User: The target is the anti-sigma factor antagonist from an unclassified Rhodococcus.

Target sequence: MNRNHDTRSVEVTTARDGSVLIVSVRGDLDLDSTPMLTAALDRALSQTMPSAVIVDLTEVAFLSSTGMTALIDTHRRIGALAVVSNGPATTRPLMLVGLDEMLSLHADLDTALAAVSS

Starting nanobody, numbered sequentially: QVQLVESGGGLVQAGGSLRLSCAVSGRTDDILLMGWFRQAPGKEREFVATIKTYIDKTLYADSVKGRFTISRDTAKNMVFLQMNSLKIEDTALYYCAVSKGINPGGRFRVSTVDYWGQGTQVTVSS

This is the structural model for those sequences.
């Protein structure tokens, strides 16, 4: 029997810490996989609107322009988006395009939580 | 935990140069900004220069642009401030600073600094 091969290049999980939505991403955020992130965001936001969203990219191996566009679109919807990024695969592209200055960028989750909890 | 130790301050005549050094130790892989602030007597601490660690992009206060240069030695975890054409108004206590976050607007502000050094005195005489 042939085993089903998992064809997903990304895993997206969501959690709430009080009124803050935490979205954790593992794998690649590219043209094919970014819809998994946007679908998870749409489901979570349709339930209860959070006071802020944190997208944790610390386990993302590749961040494409499509993935970065999804972050911009999330920022437009919420207004209080923080991104957790601490490796060259994600922090470098965010800084090169200037998104670190548009979004709230943090090296770890605790720092991001402190920044969005006012 | 991050520790910052500055050195290289001192007394110098106007028009002279100094090079400040900052040894950065502890957990450094999550630092996004490194930089320098200064505080003159009776004044608020003010931004001088910063470098974004992942892309080595530098930003300077207008008052020092063209005269000061920030740089890093990543292998030795060192941050430097080369100060040329020093003026009397550059007299201040100079602080090394790092941040693990960047707020909207992108400014390196006193309120967003996560770790400070002890400061090193720079005194510029006529």
């Amino acid at each position: 029997m042939n085993r089903n091969h998992d064809t997903r290049s990304v895993e997206v999980t969501t959690a709430r810490d009080g009124s803050v939505l935490i979205v954790s991403v593992r794998g690649d955020l590219d043209l094919d996989s970014t819809p998994m992130l946007t679908a998870a965001l749409d489901r979570a936001l349709s339930q209860t609107m959070p006071s802020a969203v944190i997208v944790d990219l610390t386990e993302v191996a590749f961040l494409s322009s499509t993935g970065m566009t999804a972050l911009i679109d999330t920022h437009r919807r919420i207004g209080a988006l923080a991104v957790v990024s601490n490796g060259p695969a994600t922090t470098r592209p965010l800084m090169l395009v200037g998104l670190d200055e548009m979004l709230s960028l943090h090296a770890d989750l605790d720092t991001a939580l402190a920044a969005v909890s006012s | 935990q991050v520790q910052l130790v500055e050195s290289g301050g001192g007394l110098v005549q106007a028009g002279g140069s100094l090079r400040l050094s900052c040894a950065v130790s502890g957990r450094t892989d999550d630092i996004l900004l490194m930089g320098w602030f200064r505080q003159a007597p009776g004044k608020e601490r003010e931004f001088v220069a910063t470098i974004k660690t992942y892309i080595d992009k530098t930003l300077y206060a207008d008052s020092v642009k063209g005269r000061f240069t920030i740089s890093r030695d990543t292998a030795k975890n060192m941050v430097f401030l080369q100060m040329n054409s020093l003026k009397i108004e550059d007299t201040a206590l100079y602080y090394c600073a790092v941040s693990k976050g960047i707020n909207p607007g992108g400014r390196f502000r006193v309120s967003t600094v996560d770790y400070w050094g002890q400061g090193t005195q720079v005194t510029v005489s006529s």

Advisor: All structures and binding outcomes here are computed predictions, and none comes from an experiment.

User: What does the swap L32V do to the nanobody?

Advisor: L32, in CDR1, rests against the target's M95, L105, H106 and A107. With valine, predicted affinity falls sharply, so the starting design remains the template, the best so far on which swaps are made. The candidate has no reliable bound structure, but valine may be too short to fill this space.

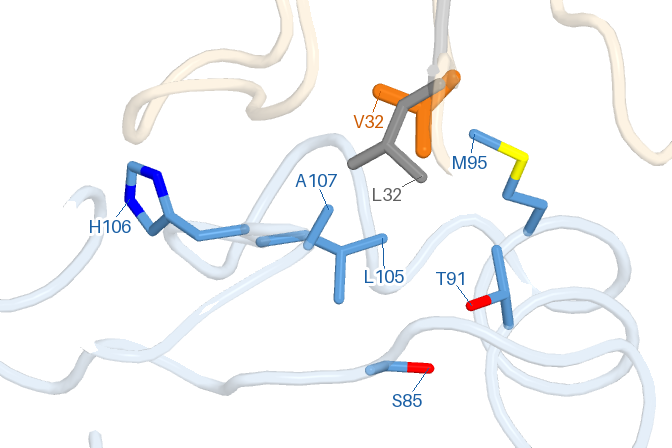
Binder swap L32V near M95, L105, H106 and A107, with the old side chain gray, the new one orange and target residues blue. The close-ups each come from a single predicted structure, whose polar contacts are dashed; the text goes by what most predictions agree on, which may be fewer bonds.

User: What about I55A+G105D?

Advisor: I55 in CDR2 touches target R92, M95 and L96, while G105 in CDR3 shares a backbone hydrogen bond with target E101. The modelled interaction gets much weaker, and no binding position emerges with confidence. Alanine may give up hydrophobic contact, or aspartate may repel target E101, but the two effects cannot be separated.

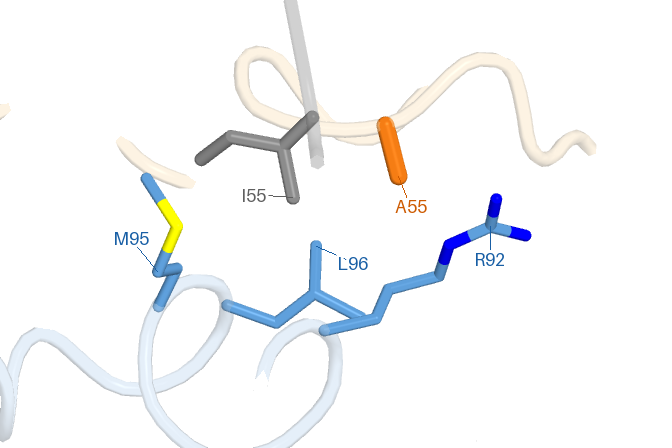
Binder swap I55A beside target R92, M95 and L96.

User: How does K52R+K100L fare?

Advisor: K52 in CDR2 lies against target M95 and forms salt bridges with D100 and E101. K100 in CDR3 pairs with target D108 and bonds backbone to backbone with A107. Computed binding goes far down, leaving the nanobody's placement uncertain. Leucine cannot form a salt bridge, and arginine, though still positive, may fit poorly. Either could be responsible.

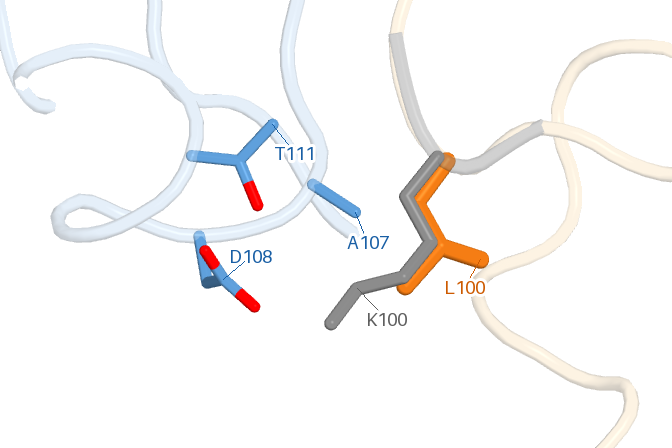
Binder swap K100L with target A107, D108 and T111.

User: And D30S?

Advisor: D30 in CDR1 touches target A107 and sits close to the negative charge of D108. Predicted affinity rises, and this candidate becomes the template. Serine only grazes A107, so the benefit probably comes from removing repulsion between two acidic side chains.

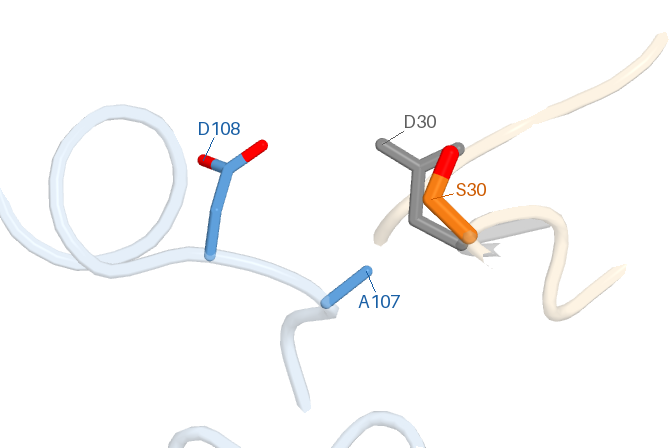
Binder swap D30S next to target A107 and D108.

User: What happens with L32Q?

Advisor: In the new template, binder L32 contacts target M95, L105 and H106. The swap is predicted to be very damaging. There is no trustworthy complex to inspect, though a polar amide is probably a poor partner for methionine and leucine.

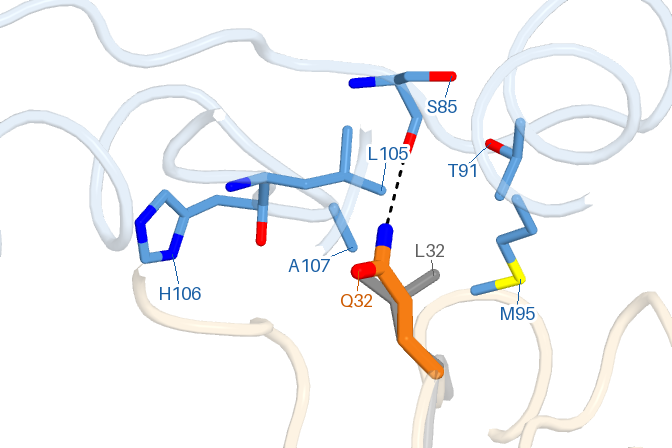
Binder swap L32Q among target M95, L105, H106 and A107.

User: What does Y54L do?

Advisor: Y54 in CDR2 hydrogen-bonds to the backbone of target N86, lies along G87, P88, T91 and M95, and bonds to R92 through its own backbone. The modelled interaction gets far weaker, with no dependable docking. Leucine lacks both the flat ring and the hydroxyl, which likely let tyrosine cover this loop and helix while also making a polar link.

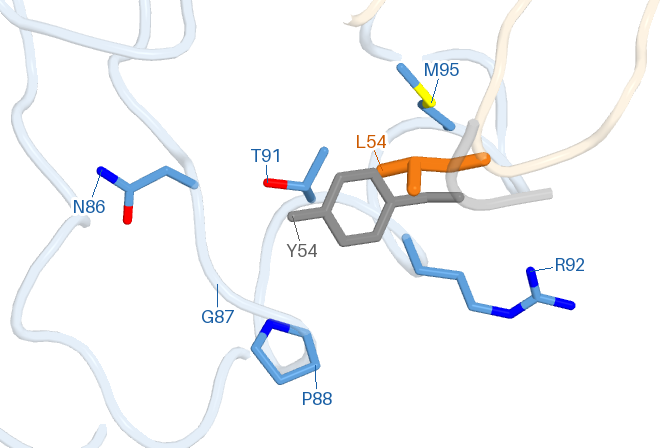
Binder swap Y54L with target N86, G87, P88, T91, R92 and M95.

User: How about L32K+R107Y?

Advisor: Binder L32 sits against target M95, L105 and H106, whereas R107 in CDR3 has no lasting contact. Predicted affinity falls steeply. K32 hydrogen-bonds to the backbone of target S85 and touches T91, M95 and L105. Binder Y107 finds no steady partner, and Y54 moves its hydrogen bond from target N86 to G87. Placing a charge against a hydrophobic patch may cost more than the new bond returns, although R107Y could contribute.

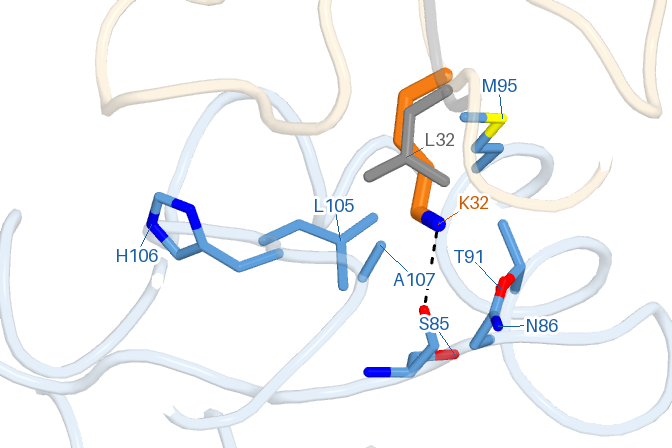
Binder swap L32K near target S85, T91, M95 and L105.

User: What comes of I55M+P104N?

Advisor: Binder I55 leans on target M95 and L96, and P104 in CDR3 on target S104. The pair is predicted to be severely damaging, and the bound arrangement is unresolved. Both swaps replace a constrained residue with a more flexible one, which might loosen the loops, but neither can be singled out.

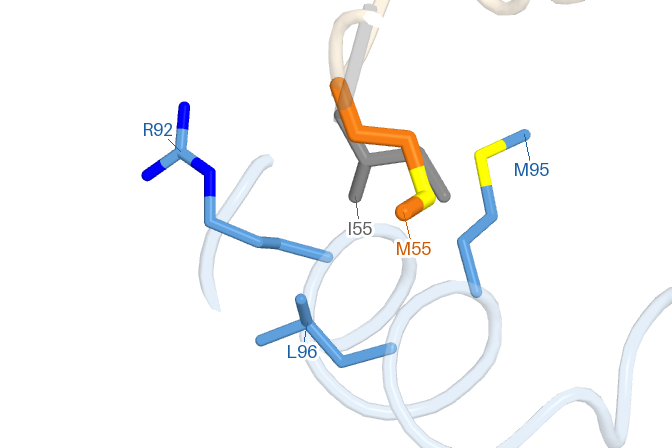
Binder swap I55M facing target R92, M95 and L96.

User: And K52M+N103S?

Advisor: Binder K52 touches target M95 and pairs with D100 and E101. N103 in CDR3 only brushes target E101, S104, H106 and A115. Computed binding goes down. M52 now meets target L99, and S103 skims target L103. Elsewhere, binder I55, K57 and I102 gain contacts with target R92, L99 and M95 respectively, but I102 leaves target D100 and binder G105 loses its bond to target E101. The missing salt bridges are a plausible cause, though N103S is not isolated.

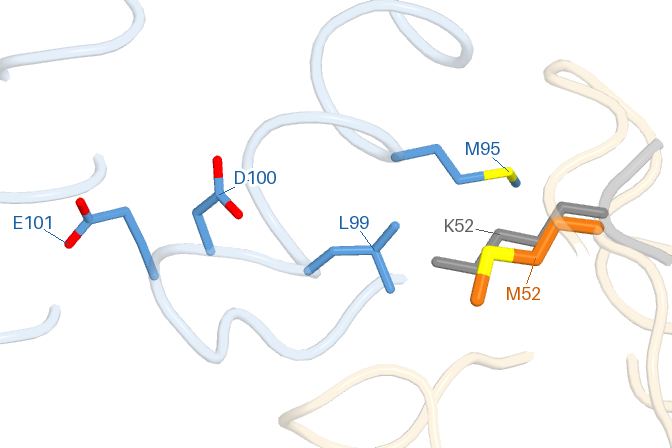
Binder swap K52M with target M95, L99, D100 and E101.

User: What about L32V+P104T?

Advisor: Binder L32 contacts target M95, L105 and H106, and binder P104 contacts target S104. The modelled interaction gets weaker. V32 scarcely reaches target M95 and L105, and T104 makes only glancing contact with target E101 through S104. Looser packing at either site could explain it. The loss is milder than with L32V alone, but the template also differs, so threonine cannot be credited.

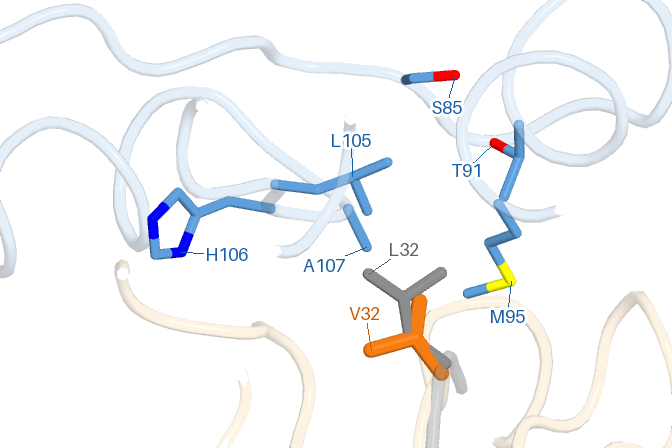
Binder swap L32V beside target M95, L105 and H106.

User: How does G101P fare?

Advisor: G101 in CDR3 lightly touches target L105 and H106. Predicted affinity falls a long way, and no convincing complex forms. Proline restricts the backbone and may distort the stretch where binder K100 and I102 hydrogen-bond to the target's main chain.

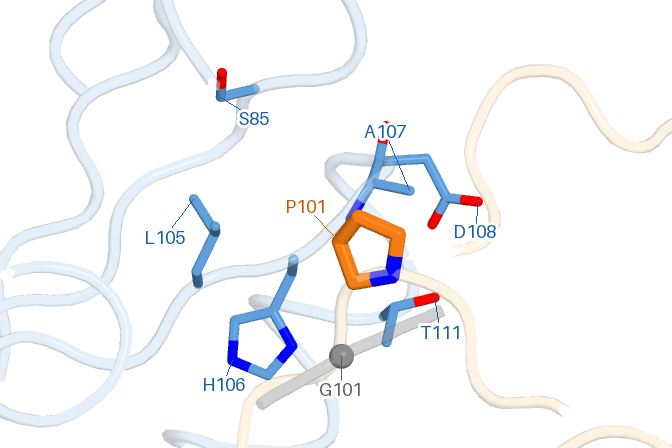
Binder swap G101P laid onto the template's pose, near target L105, H106 and A107.

User: And G101E?

Advisor: This replaces the same glycine at the edge of target L105 and H106. It is predicted to be tolerated, with binding about unchanged, and the template keeps glycine. The glutamate hydrogen-bonds to target H106 and lies against H106 and T111, while binder I102 gains contact with target L105. These additions bring no net benefit, perhaps because ordering and partly dehydrating a glutamate has its own cost.

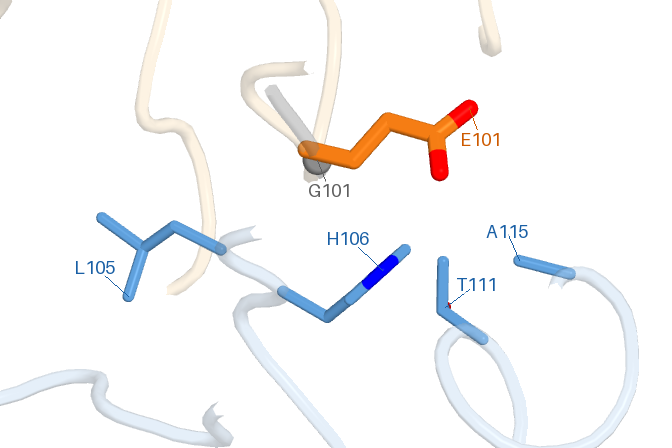
Binder swap G101E with target L105, H106, T111 and A115.

User: What does D29W do?

Advisor: D29 in CDR1 makes only faint contact with target N86. Computed binding goes up, and W29 joins S30 in the template. Tryptophan settles against N86, and binder I55 regains contact with target R92. The broad ring probably covers surface that the short aspartate leaves unused.

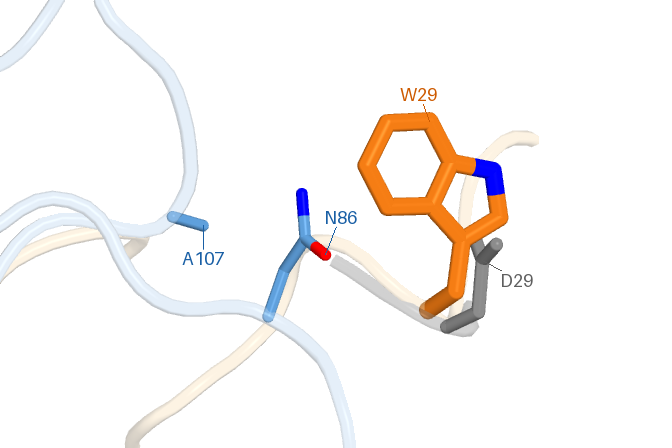
Binder swap D29W near target N86 and A107.

User: What happens with N103F+D114S?

Advisor: Both lie in CDR3. N103 grazes target D100, E101, L103, S104 and H106, while binder D114 has no stable contact. The modelled interaction gets stronger, and both swaps enter the template. F103 presses against target H106 and A115, and S114 still lacks a steady partner. The new aromatic packing is the likelier explanation, but removing the charge at binder position 114 may also matter.

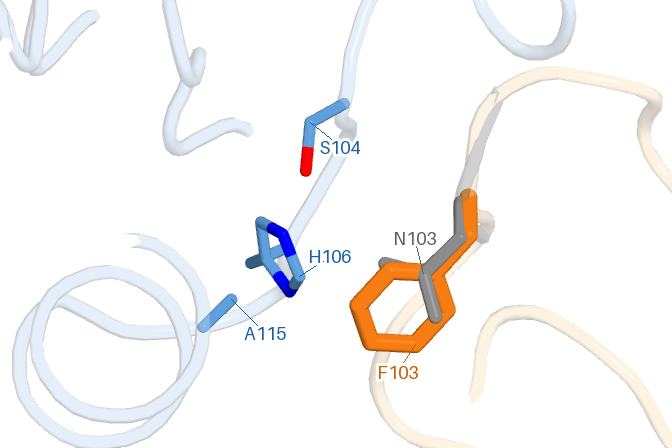
Binder swap N103F beside target S104, H106 and A115.

User: How about K100Y+G105H?

Advisor: Binder K100 has its salt bridge to target D108 and its backbone bond to A107, and binder G105 bonds to the backbone of target E101. Computed binding goes down sharply. Both backbone bonds survive and Y100 rests on target A107, but the salt bridge disappears and binder L32 loses touch with A107. The lost charge pair is a likely cause, with histidine's share unknown.

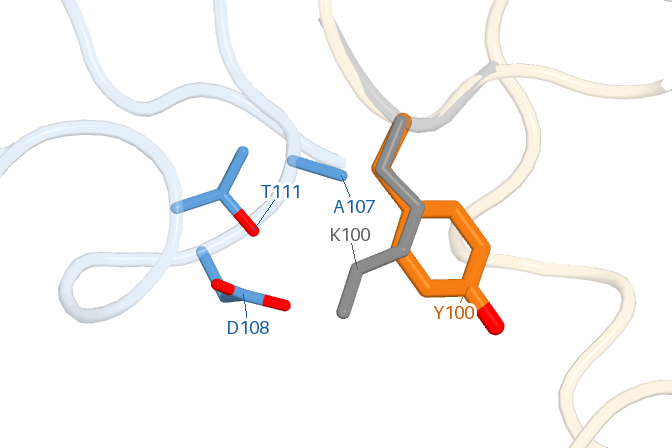
Binder swap K100Y near target A107, D108 and T111.

User: What about I102F?

Advisor: I102 in CDR3 touches target D100 and shares a backbone hydrogen bond with L105. The swap is predicted to be highly damaging. Yet F102 keeps that bond, contacts target M95, D100 and L105, and adds hydrogen bonds from its backbone to S104 and H106. The contacts do not explain the loss, and strain from the larger ring is only a guess.

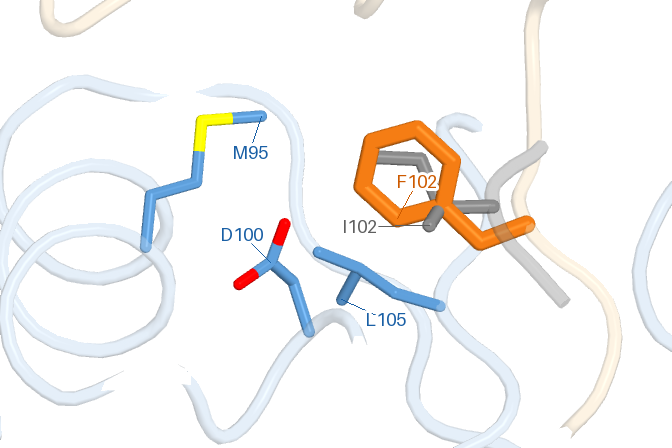
Binder swap I102F among target M95, D100 and L105.

User: How does L32I fare?

Advisor: In this template, binder L32 meets target M95, L105, H106 and A107. Predicted affinity falls. Isoleucine keeps the other contacts but loses M95. Like valine, it branches next to the backbone, which suggests that this site needs leucine's shape as well as its hydrophobicity.

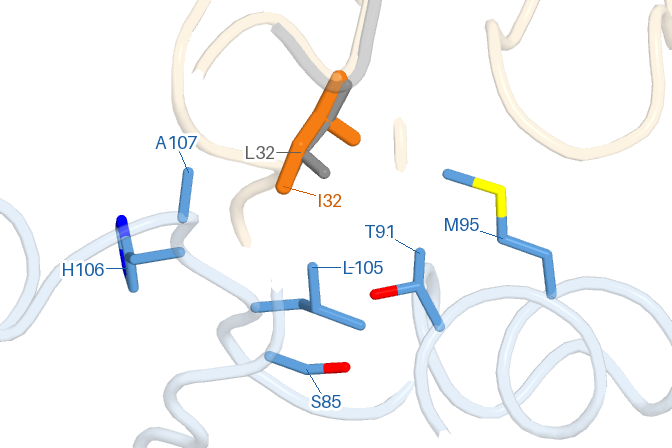
Binder swap L32I with target M95, L105, H106 and A107.

User: And K100H?

Advisor: Binder K100 bonds to the backbone of target A107 and pairs with D108. The modelled interaction gets much weaker. Histidine preserves the backbone bond but loses the salt bridge, probably because it is shorter and mostly uncharged. This lone swap shows that the lysine side chain matters, consistent with the candidates carrying leucine or tyrosine here.

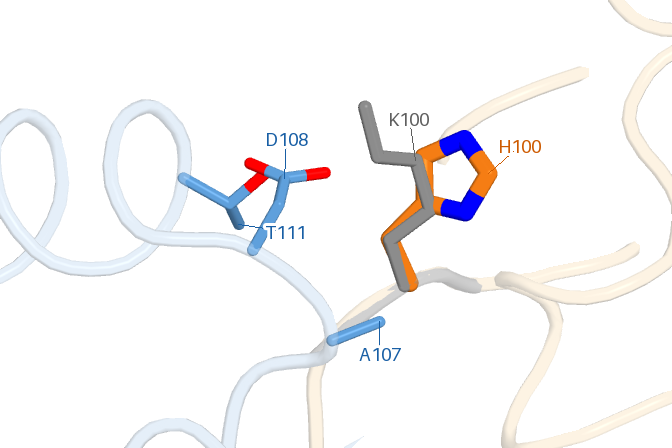
Binder swap K100H beside target A107, D108 and T111.

User: Which design is best overall?

Advisor: It is the template carrying D29W+D30S+N103F+D114S. Its predicted binding is far stronger than the starting design's, and its interface is modelled with confidence.

Final sequence: QVQLVESGGGLVQAGGSLRLSCAVSGRTWSILLMGWFRQAPGKEREFVATIKTYIDKTLYADSVKGRFTISRDTAKNMVFLQMNSLKIEDTALYYCAVSKGIFPGGRFRVSTVSYWGQGTQVTVSS

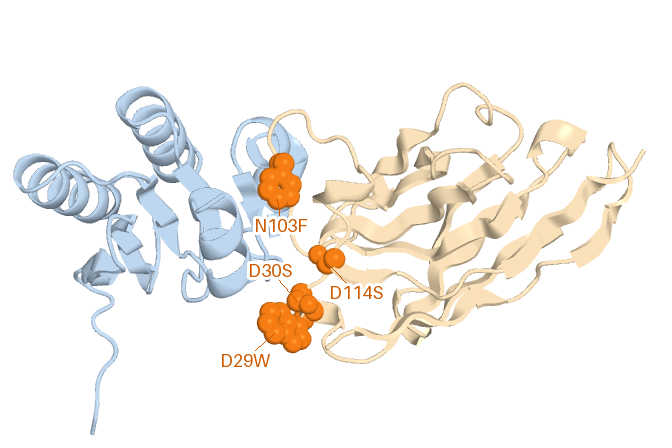
The whole final complex, with the target pale blue, the binder pale orange and the side chains that differ from the start as orange spheres.

User: What does this target want from a binder?

Advisor: The predictions favor a closely fitted hydrophobic center around target M95, flanked by lysines. Binder L32 fits against target M95 and L105, binder I55 covers target M95 and L96, and binder Y54 supplies a ring and a hydrogen bond along the target's N86 loop. Binder K52 pairs with target D100 and E101, and binder K100 with target D108. Backbone bonds from binder K100, I102 and G105 hold CDR3 in place, with P104 resting on target S104. The evidence for binder K52, I55, P104 and G105 is less direct, since they change only in paired swaps.

At the rim, the predictions favor neutral serine over aspartate at binder position 30 and a large aromatic at 29, and probably an aromatic at 103, whose gain comes together with D114S.

They disfavor shorter, differently branched or polar residues at binder position 32, leucine at 54, loss of the lysine at 100, proline at 101 and phenylalanine at 102. Extra contacts alone do not ensure a predicted gain: the favored designs leave the center intact while relieving repulsion and adding packing at its edges.